# Side-chain requirements of a nanobody against a RelE family toxin

## The site and the starting binder

A surface that mixes greasy and charged side chains poses a double problem: a binder must cover the hydrocarbon without stranding nearby charges away from water. The target here, a type II toxin-antitoxin system RelE family toxin from Sphingobacteriaceae, offers such a surface, with strands and helices that place isoleucine, leucine and phenylalanine among glutamates and basic residues. All structures and binding effects described below are computed, and none has been measured.

Target sequence: MNFEIEISEAFRKAAKSLAKKHPSFKKDLTEFLEILAEKPTSGTPLGGGLYKVRMSISSKGKGKSGGARVIICVIFKHGKILLADIYDKSDFDTVDEKRIIKNLRSEGFDI

Starting nanobody: EVQLVESGGGVVQPGGSLRLSCVASRIILSLSANAWYRQTPGNQRDWLATIYGLDVTKYADSVKGRFTVSRDNAKNTVYLQMNSLRPEDTALYYCRDQRYDYWGQGTLVTVSS

Folding the sequences together gives this model.
Amino acid sequence: MNFEIEISEAFRKAAKSLAKKHPSFKKDLTEFLEILAEKPTSGTPLGGGLYKVRMSISSKGKGKSGGARVIICVIFKHGKILLADIYDKSDFDTVDEKRIIKNLRSEGFDI
Amino acid sequence: EVQLVESGGGVVQPGGSLRLSCVASRIILSLSANAWYRQTPGNQRDWLATIYGLDVTKYADSVKGRFTVSRDNAKNTVYLQMNSLRPEDTALYYCRDQRYDYWGQGTLVTVSS
């Protein structure tokens, strides 16, 4: 079953600085979305339908090390994946799940 | 009432090009993923292309390299540029707002010699 992906405004805002910093970002995100649609639960579950998924940032040097973390919300009953947040792994190592859910609800997503 | 209105369909020869437009009223297209589909009689609608936020795009293998989806946020319009058209591209073409599942009425494309 293929899931339909939506990019939240919270994700867009968080991605803005990464997109400016990393020339490969748009290409990397495109590749990430192709993989995600096939394997929606390939990341680390955080509870409440949230998953933490690794995304490579190709322009950060050689290969795909030290990329980003993407927080997604998988809504099985609707066949949807919401991109909820993104951060550079080197900047943060913790996730505030309650804040992420609150932000998605404020955008009108049914979660 | 939300409306999506497709236009730009018509009759072209094989190898030709067309640009389809989808204009929305009463919703903001840039807040959703927007997609193009096509349908031939007796068949299900086939997904062709999606444009996401950050202008990230995805295409079905059957149209990759020939079709380009784009968006003009100021005009609240999504486009499908179709190049190198083939007779098998003949279909009714629909735009869709993915988040709220609104569909247009379709615009007919006929590719024949």
């Amino acid at each position: 079953m293929n899931f339909e992906i939506e990019i939240s405004e919270a994700f867009r805002k968080a991605a803005k600085s990464l997109a400016k910093k990393h020339p490969s970002f748009k290409k990397d995100l495109t590749e990430f979305l192709e993989i995600l649609a096939e394997k929606p639960t390939s990341g680390t579950p955080l509870g409440g339908g949230l998953y933490k998924v690794r995304m490579s940032i190709s322009s950060k040097g050689k290969g795909k090390s030290g990329g980003a973390r993407v927080i997604i919300c998988v809504i099985f009953k609707h066949g949807k994946i919401l991109l909820a947040d993104i951060y550079d792994k080197s900047d943060f190592d913790t996730v505030d799940e309650k804040r992420i859910i609150k932000n998605l609800r404020s955008e009108g997503f049914d979660i | 009432e939300v409306q999506l209105v497709e236009s730009g369909g018509g009759v072209v020869q094989p190898g030709g090009s067309l640009r389809l437009s989808c204009v929305a009223s009463r919703i903001i297209l840039s807040l959703s993923a927007n997609a193009w589909y096509r349908q031939t009689p007796g068949n299900q609608r086939d997904w062709l292309a999606t444009i996401y936020g950050l202008d990230v795009t995805k295409y079905a293998d059957s149209v990759k390299g020939r079709f380009t989806v784009s968006r003009d946020n100021a005009k609240n319009t999504v486009y499908l540029q179709m190049n190198s058209l083939r007779p098998e591209d003949t279909a009714l073409y629909y735009c869709r707002d993915q988040r709220y599942d609104y569909w247009g009425q379709g615009t007919l494309v006929t590719v024949s010699s």

Residues are numbered sequentially along each chain, not by an antibody scheme. The binder's CDR2 loop lies against the target's hydrophobic residues, while its CDR3 meets the strand carrying the target's E4, I5 and E6. From CDR1, the backbone of A33 hydrogen-bonds to the target's E6. Mutations are always in the binder, and each mutant is compared with the parent sequence, meaning the best design up to that point.

## CDR2 and the neighboring CDR1

In G53->L/K58->Y, the glycine initially grazes the target's I7, and the lysine grazes its E34 and A37. Here is the takeaway: predicted binding deteriorates. L53 packs against the target's I7, F11, R12 and L29, while Y58 rests on its L33 and E34 and hydrogen-bonds to the helix backbone. However, the binder's Y52 loses the target's L33, and its Q98 loses a hydrogen bond to E6. The added bulk may displace existing contacts, though neither mutation can be singled out.

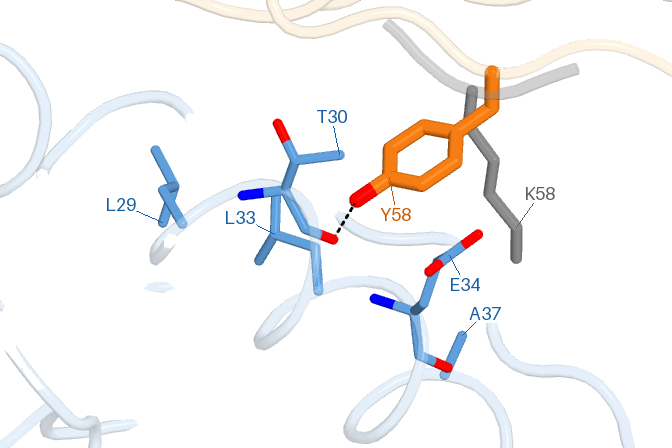
K58->Y beside the target's T30, L33 and E34, with the old side chain gray, the new one orange and target residues blue. Each close-up shows one of several predicted models, with close polar atoms joined by dashes; some don't hold up in repeat predictions, and the text doesn't count them.

L31->V/T57->K alters two residues that only brush the target, at E9 and T30 respectively. The mutant behaves in the model as a severely compromised binder. No reliable bound arrangement emerges, a result that such faint original contacts do not explain.

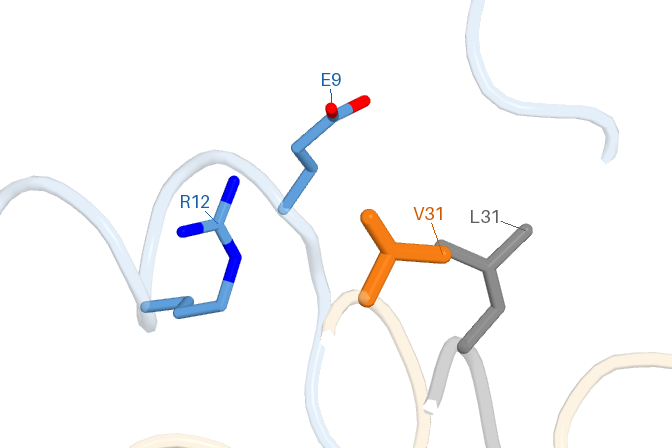
L31->V with the target's E9 and R12.

S32->P/L54->Q replaces a serine at the fringe of the target's E6 and a leucine packed against its F11 and R12. Introduced into this binder, the pair is a major setback for predicted binding, and the complex cannot be placed with confidence. Proline may distort CDR1, or glutamine may be too polar for the leucine's site.

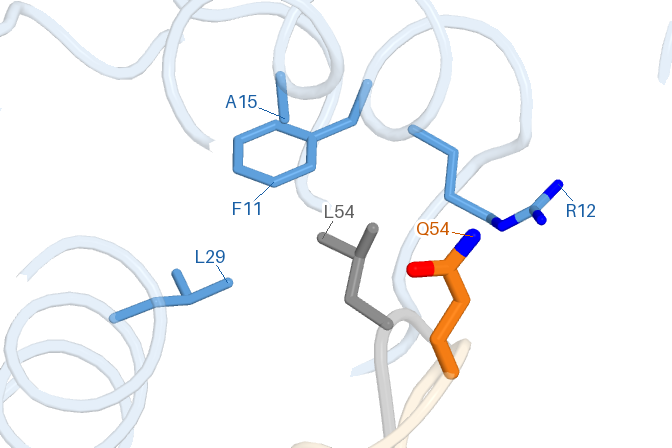
L54->Q overlaid on the parent's pose, near the target's F11, R12 and A15.

## CDR2 against the target's helices

L54->G removes that same leucine side chain from the target's F11 and R12, with no accompanying mutation. Computed binding deteriorates sharply, leaving no dependable pose. Lost hydrophobic packing is the likely cause, perhaps compounded by glycine's flexibility.

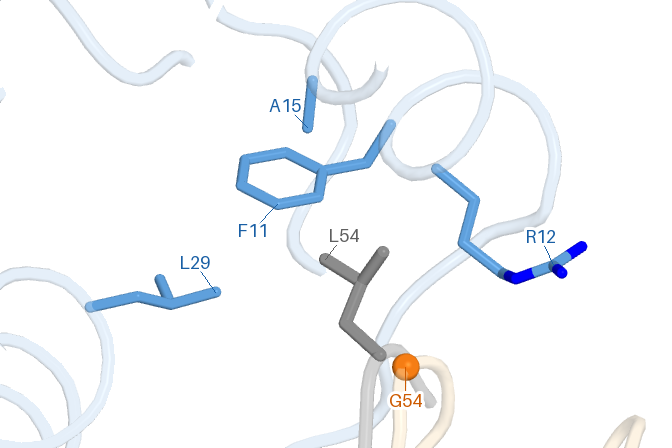
L54->G superimposed on the parent's pose, with the target's F11, R12 and L29.

V56->H changes a valine that rests on the target's L29 and T30. This mutant is predicted to be a far poorer binder, with no well-defined complex. A polar, flat imidazole seems ill suited to a spot occupied by branched hydrocarbon.

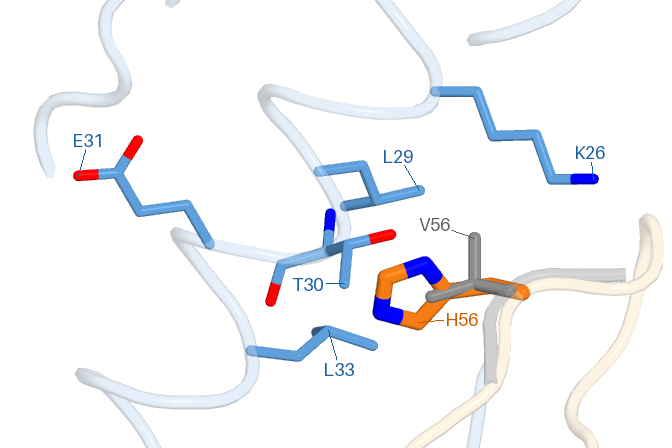
V56->H laid onto the parent's pose, facing the target's K26, L29, T30 and L33.

L54->F/R96->K exchanges the leucine on the target's F11 and R12 along with the CDR3 arginine that forms a salt bridge to its E4. Together they are a neutral change for predicted binding, and the parent sequence is retained. F54 gives up the target's F11 but keeps R12 and reaches A15, A19 and F25, while K96 preserves the salt bridge. Each substitution conserves its position's chemistry, which plausibly explains the tolerance, although opposing effects could cancel.

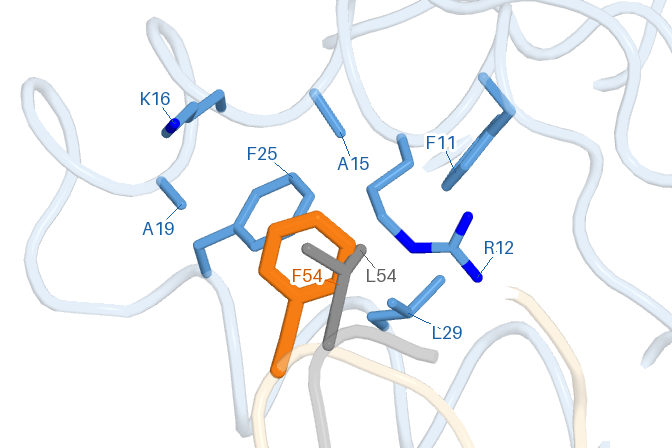
L54->F among the target's F11, R12, A15, A19 and F25.

V56->Y/Q98->K alters both the valine on the target's L29 and T30 and a well-connected glutamine. The binder's Q98 packs on the target's E4, hydrogen-bonds to E6 and the I5 backbone, and bonds through its own backbone to K80. The takeaway is that modelled binding falls steeply, and no credible pose remains. Tyrosine may be too large, and lysine cannot reproduce an amide that both donates and accepts hydrogen bonds.

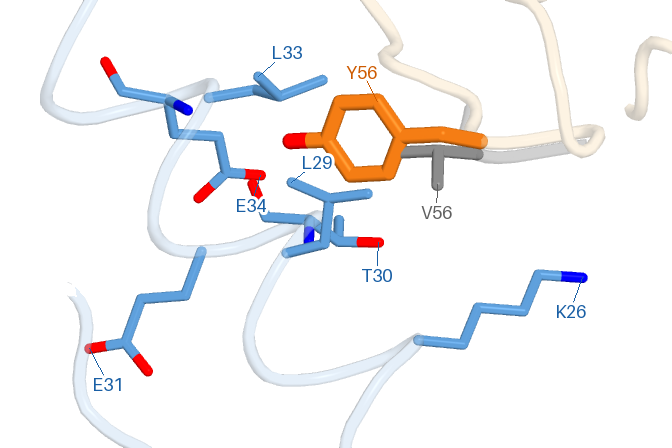
V56->Y placed on the parent's pose, beside the target's L29, T30 and L33.

V56->T keeps the shape of the valine on the target's L29 and T30 but swaps a methyl for a hydroxyl. The mutant behaves as a badly compromised binder in the prediction, without a trustworthy pose. Because size hardly changes, polarity is the probable cause: a hydroxyl pressed against leucine sheds water without gaining a partner.

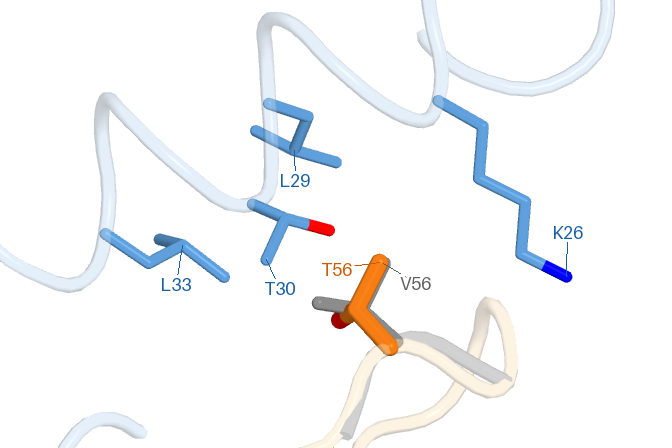
V56->T with the target's K26, L29, T30 and L33.

## The target's strand edge

Y52->H/R96->F replaces a tyrosine lying across the target's I5, I7 and L33, together with the arginine paired with its E4. The combination is a large setback for computed binding, and the model finds no convincing complex. Histidine offers less hydrophobic surface and phenylalanine cannot form a salt bridge, so either could be responsible.

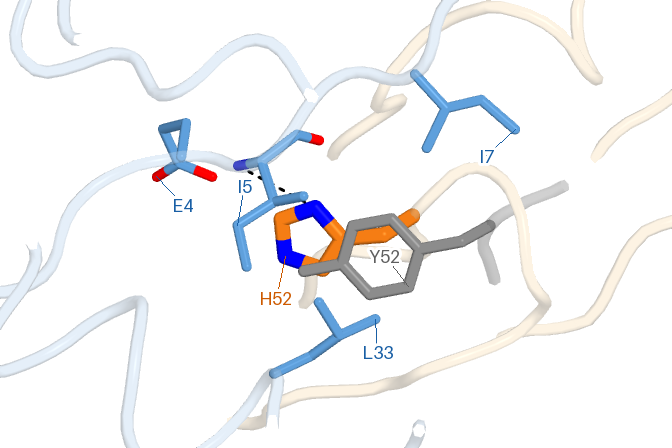
Y52->H near the target's I5, I7 and L33.

Y52->G/Q98->N deletes that tyrosine's ring and shortens the glutamine that engages the target's E4, I5, E6 and K80. Predicted binding deteriorates greatly, and the binder's position becomes uncertain. Glycine would leave the hydrophobic patch uncovered, while asparagine may fall short of the strand; their effects are not separated.

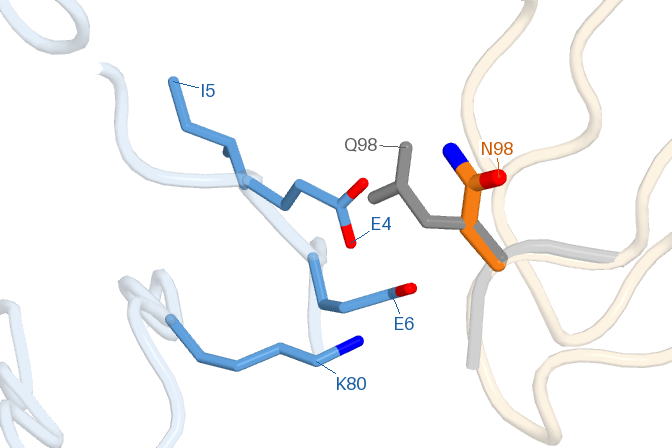
Q98->N overlaid on the parent's pose, with the target's E4, I5, E6 and K80.

## The rim and the helix face

L31->R puts a positive charge in place of a leucine that only skims the target's E9. This mutant is expected to bind about as well as the parent sequence and is not carried forward. R31 makes no lasting contact with the target, suggesting that a nearby glutamate does not by itself secure a salt bridge.

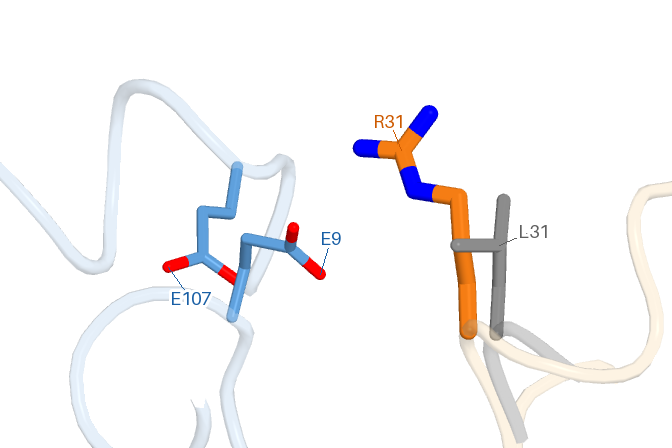
L31->R with the target's E9 and E107.

K58->T shortens the lysine that lightly touches the target's E34 and A37. In this binder it is an improvement for predicted binding, and the mutant becomes the parent sequence. T58 itself only grazes the target's E34, but the backbone of the binder's S30 gains a hydrogen bond to the target's R12. A compact side chain may let the binder seat better, though the local contacts explain little.

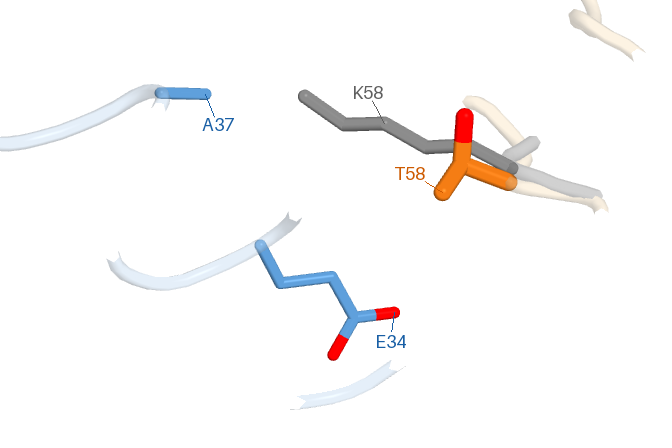
K58->T beside the target's E34 and A37.

G53->Y/V56->Q changes a glycine now brushing the target's I7 and R12, and the valine now covering its L29, T30 and L33. Modelled binding deteriorates markedly, with no reliable pose. A polar amide at position 56 fits the pattern of histidine and threonine, but crowding by the tyrosine could also contribute.

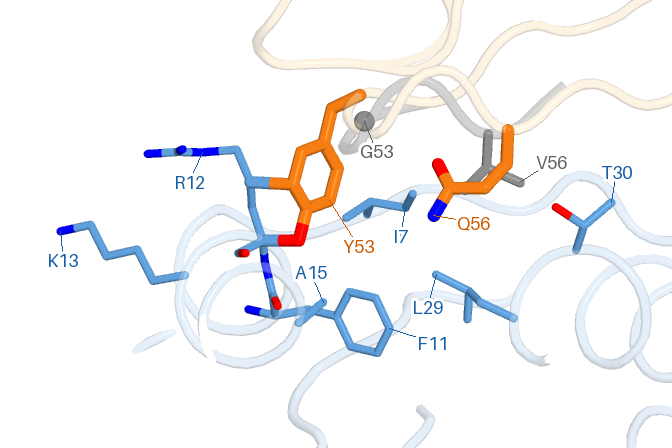
G53->Y/V56->Q with the target's I7, F11, R12, L29 and T30.

D55->S/V56->I replaces an aspartate whose backbone hydrogen-bonds to the target's K26, and the valine on its L29, T30 and L33. The mutant behaves as an improved binder in the model, and both mutations join K58->T in the parent sequence. S55 keeps only a faint contact with the target's K26, while I56 packs on K26 and L29. The binder's Y37 gains a hydrogen bond to the target's E4 and its T58 settles against E34, although the bond from its S30 is lost. Extra hydrocarbon at position 56 is a plausible benefit, but the serine may share the credit.

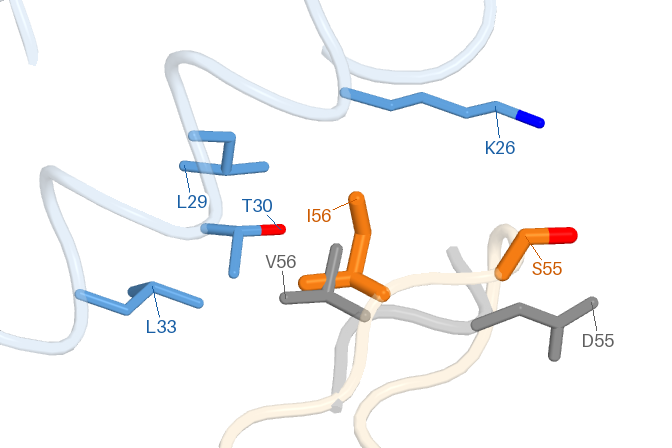
D55->S/V56->I against the target's K26, L29, T30 and L33.

## Along CDR2, between strand and helix

T58->F installs an aromatic ring where threonine packs on the target's E34. The mutation is a severe setback for predicted binding. F58 touches more of the target, spanning T30, L33 and E34, and hydrogen bonds form from the binder's Y52 and Q98 to the target's strand. Yet the binder's A33 and Y37 lose their bonds to the target's E6 and E4, and its Y52 leaves L33. That last loss also accompanied tyrosine at position 58, suggesting that a ring here competes with Y52 and shifts the binder.

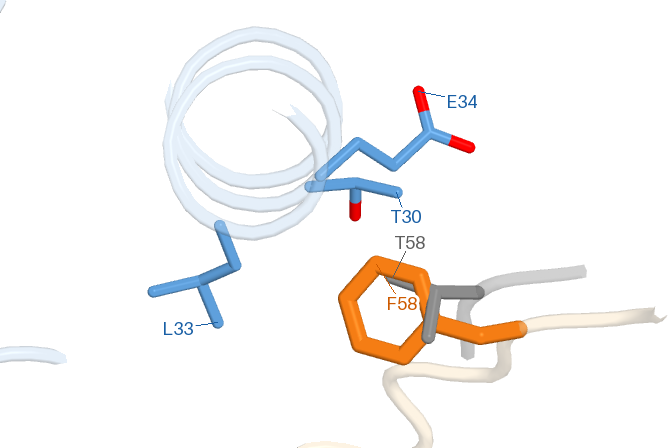
T58->F beside the target's T30, L33 and E34.

G53->R adds a long, charged side chain where glycine now has no persistent contact with the target. Here the takeaway is that predicted binding improves, and R53 enters the parent sequence. It packs on the target's I7 and forms a salt bridge with E9, despite lying near the like-charged R12. The binder's L54, I56 and Q98 regain the target's F11, L33 and E6 respectively, while some contacts with E4 lapse. Arginine probably suits this spot because its flexible stem covers hydrophobic surface while its tip reaches an acid, which neither leucine nor tyrosine can pair with by charge.

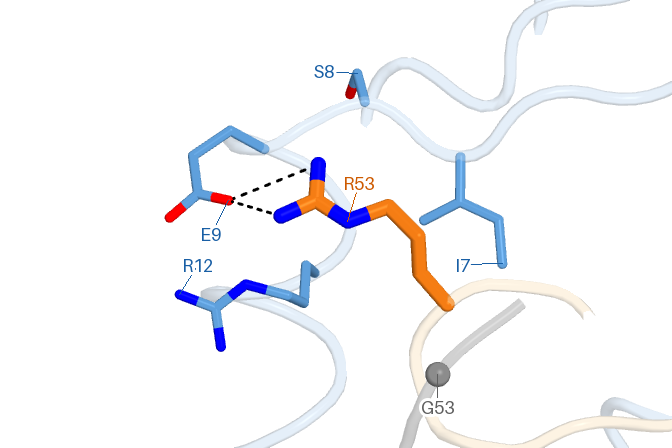
G53->R with the target's I7, E9 and R12.

Y52->R substitutes arginine for the tyrosine now packed on the target's I5 and L33. This mutant is computed to be a much weaker binder, with no dependable pose. The charge would face hydrophobic residues here, and the loss of the ring, shared with the histidine and glycine mutants as a loss of nonpolar surface, probably adds to the cost.

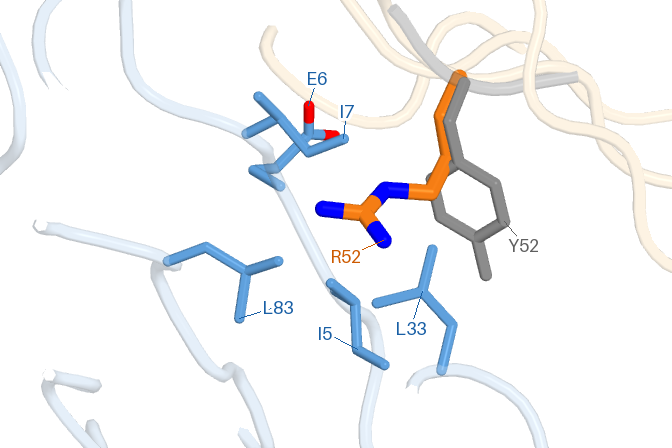
Y52->R superimposed on the parent's pose, near the target's I5, I7 and L33.

I56->L moves the branch point of a side chain that now spans the target's K26, L29, T30 and L33. The change is neutral for predicted binding, so isoleucine stays. L56 retains all of these partners except T30, and small gains and losses occur elsewhere. Aliphatic character appears to matter more than exact branching.

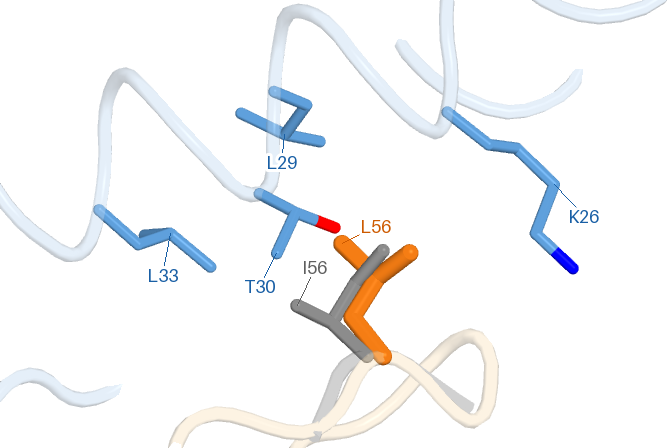
I56->L against the target's K26, L29, T30 and L33.

T58->I makes the threonine on the target's E34 nonpolar and a little larger. Modelled binding holds steady, and threonine is kept. I58 still packs on the target's E34, and the binder's R53 adds a hydrogen bond to the target's I7 backbone. The hydroxyl seems dispensable as long as the side chain stays compact.

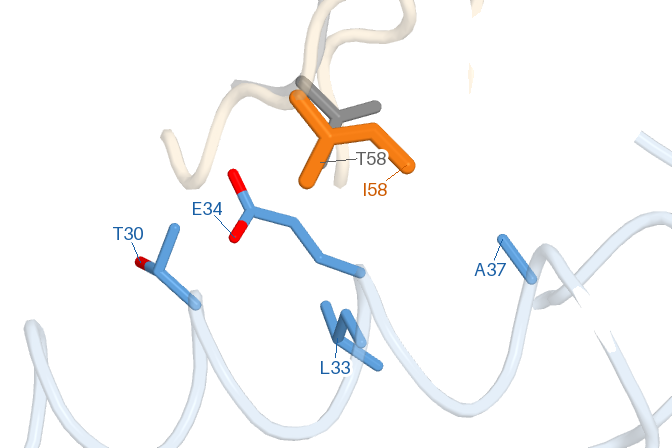
T58->I near the target's T30, L33, E34 and A37.

## What the target asks of a binder

The best design overall carries G53->R/D55->S/V56->I/K58->T. It is predicted to bind far better than the starting nanobody, with a confidently modelled interface.

Final sequence: EVQLVESGGGVVQPGGSLRLSCVASRIILSLSANAWYRQTPGNQRDWLATIYRLSITTYADSVKGRFTVSRDNAKNTVYLQMNSLRPEDTALYYCRDQRYDYWGQGTLVTVSS

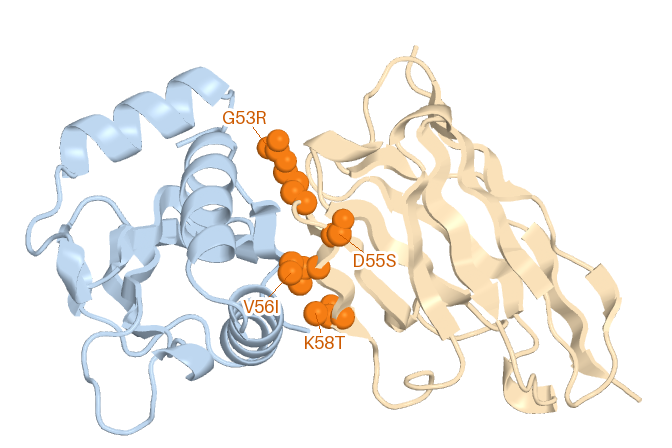
The final complex, with the target pale blue, the binder pale orange and side chains that differ from the start as orange spheres.

The predictions favor a hydrophobic center built from three binder positions. These are tyrosine at 52 over the target's I5 and L33, leucine or possibly phenylalanine at 54 near its F11 and R12, and an aliphatic residue at 56 against its L29 and T30, with isoleucine and leucine about equivalent. Beside this center they favor arginine at 53, reaching across the target's I7 to E9, and a compact threonine or isoleucine at 58 next to its E34.

Along the target's strand, the favored design keeps the backbone bonds from the binder's A33 and R99 to E6, a positive side chain at 96 facing E4, and glutamine at 98. Positions 96 and 98 change only in double mutants, so their requirements are less certain, as is the value of serine at 55.

The predictions disfavor charge at 52, removal of the side chain at 54, polar groups at 56 and aromatic rings at 58. They also caution against adding bulk merely to touch more of the target, since new contacts can come at the expense of those that hold the binder in place.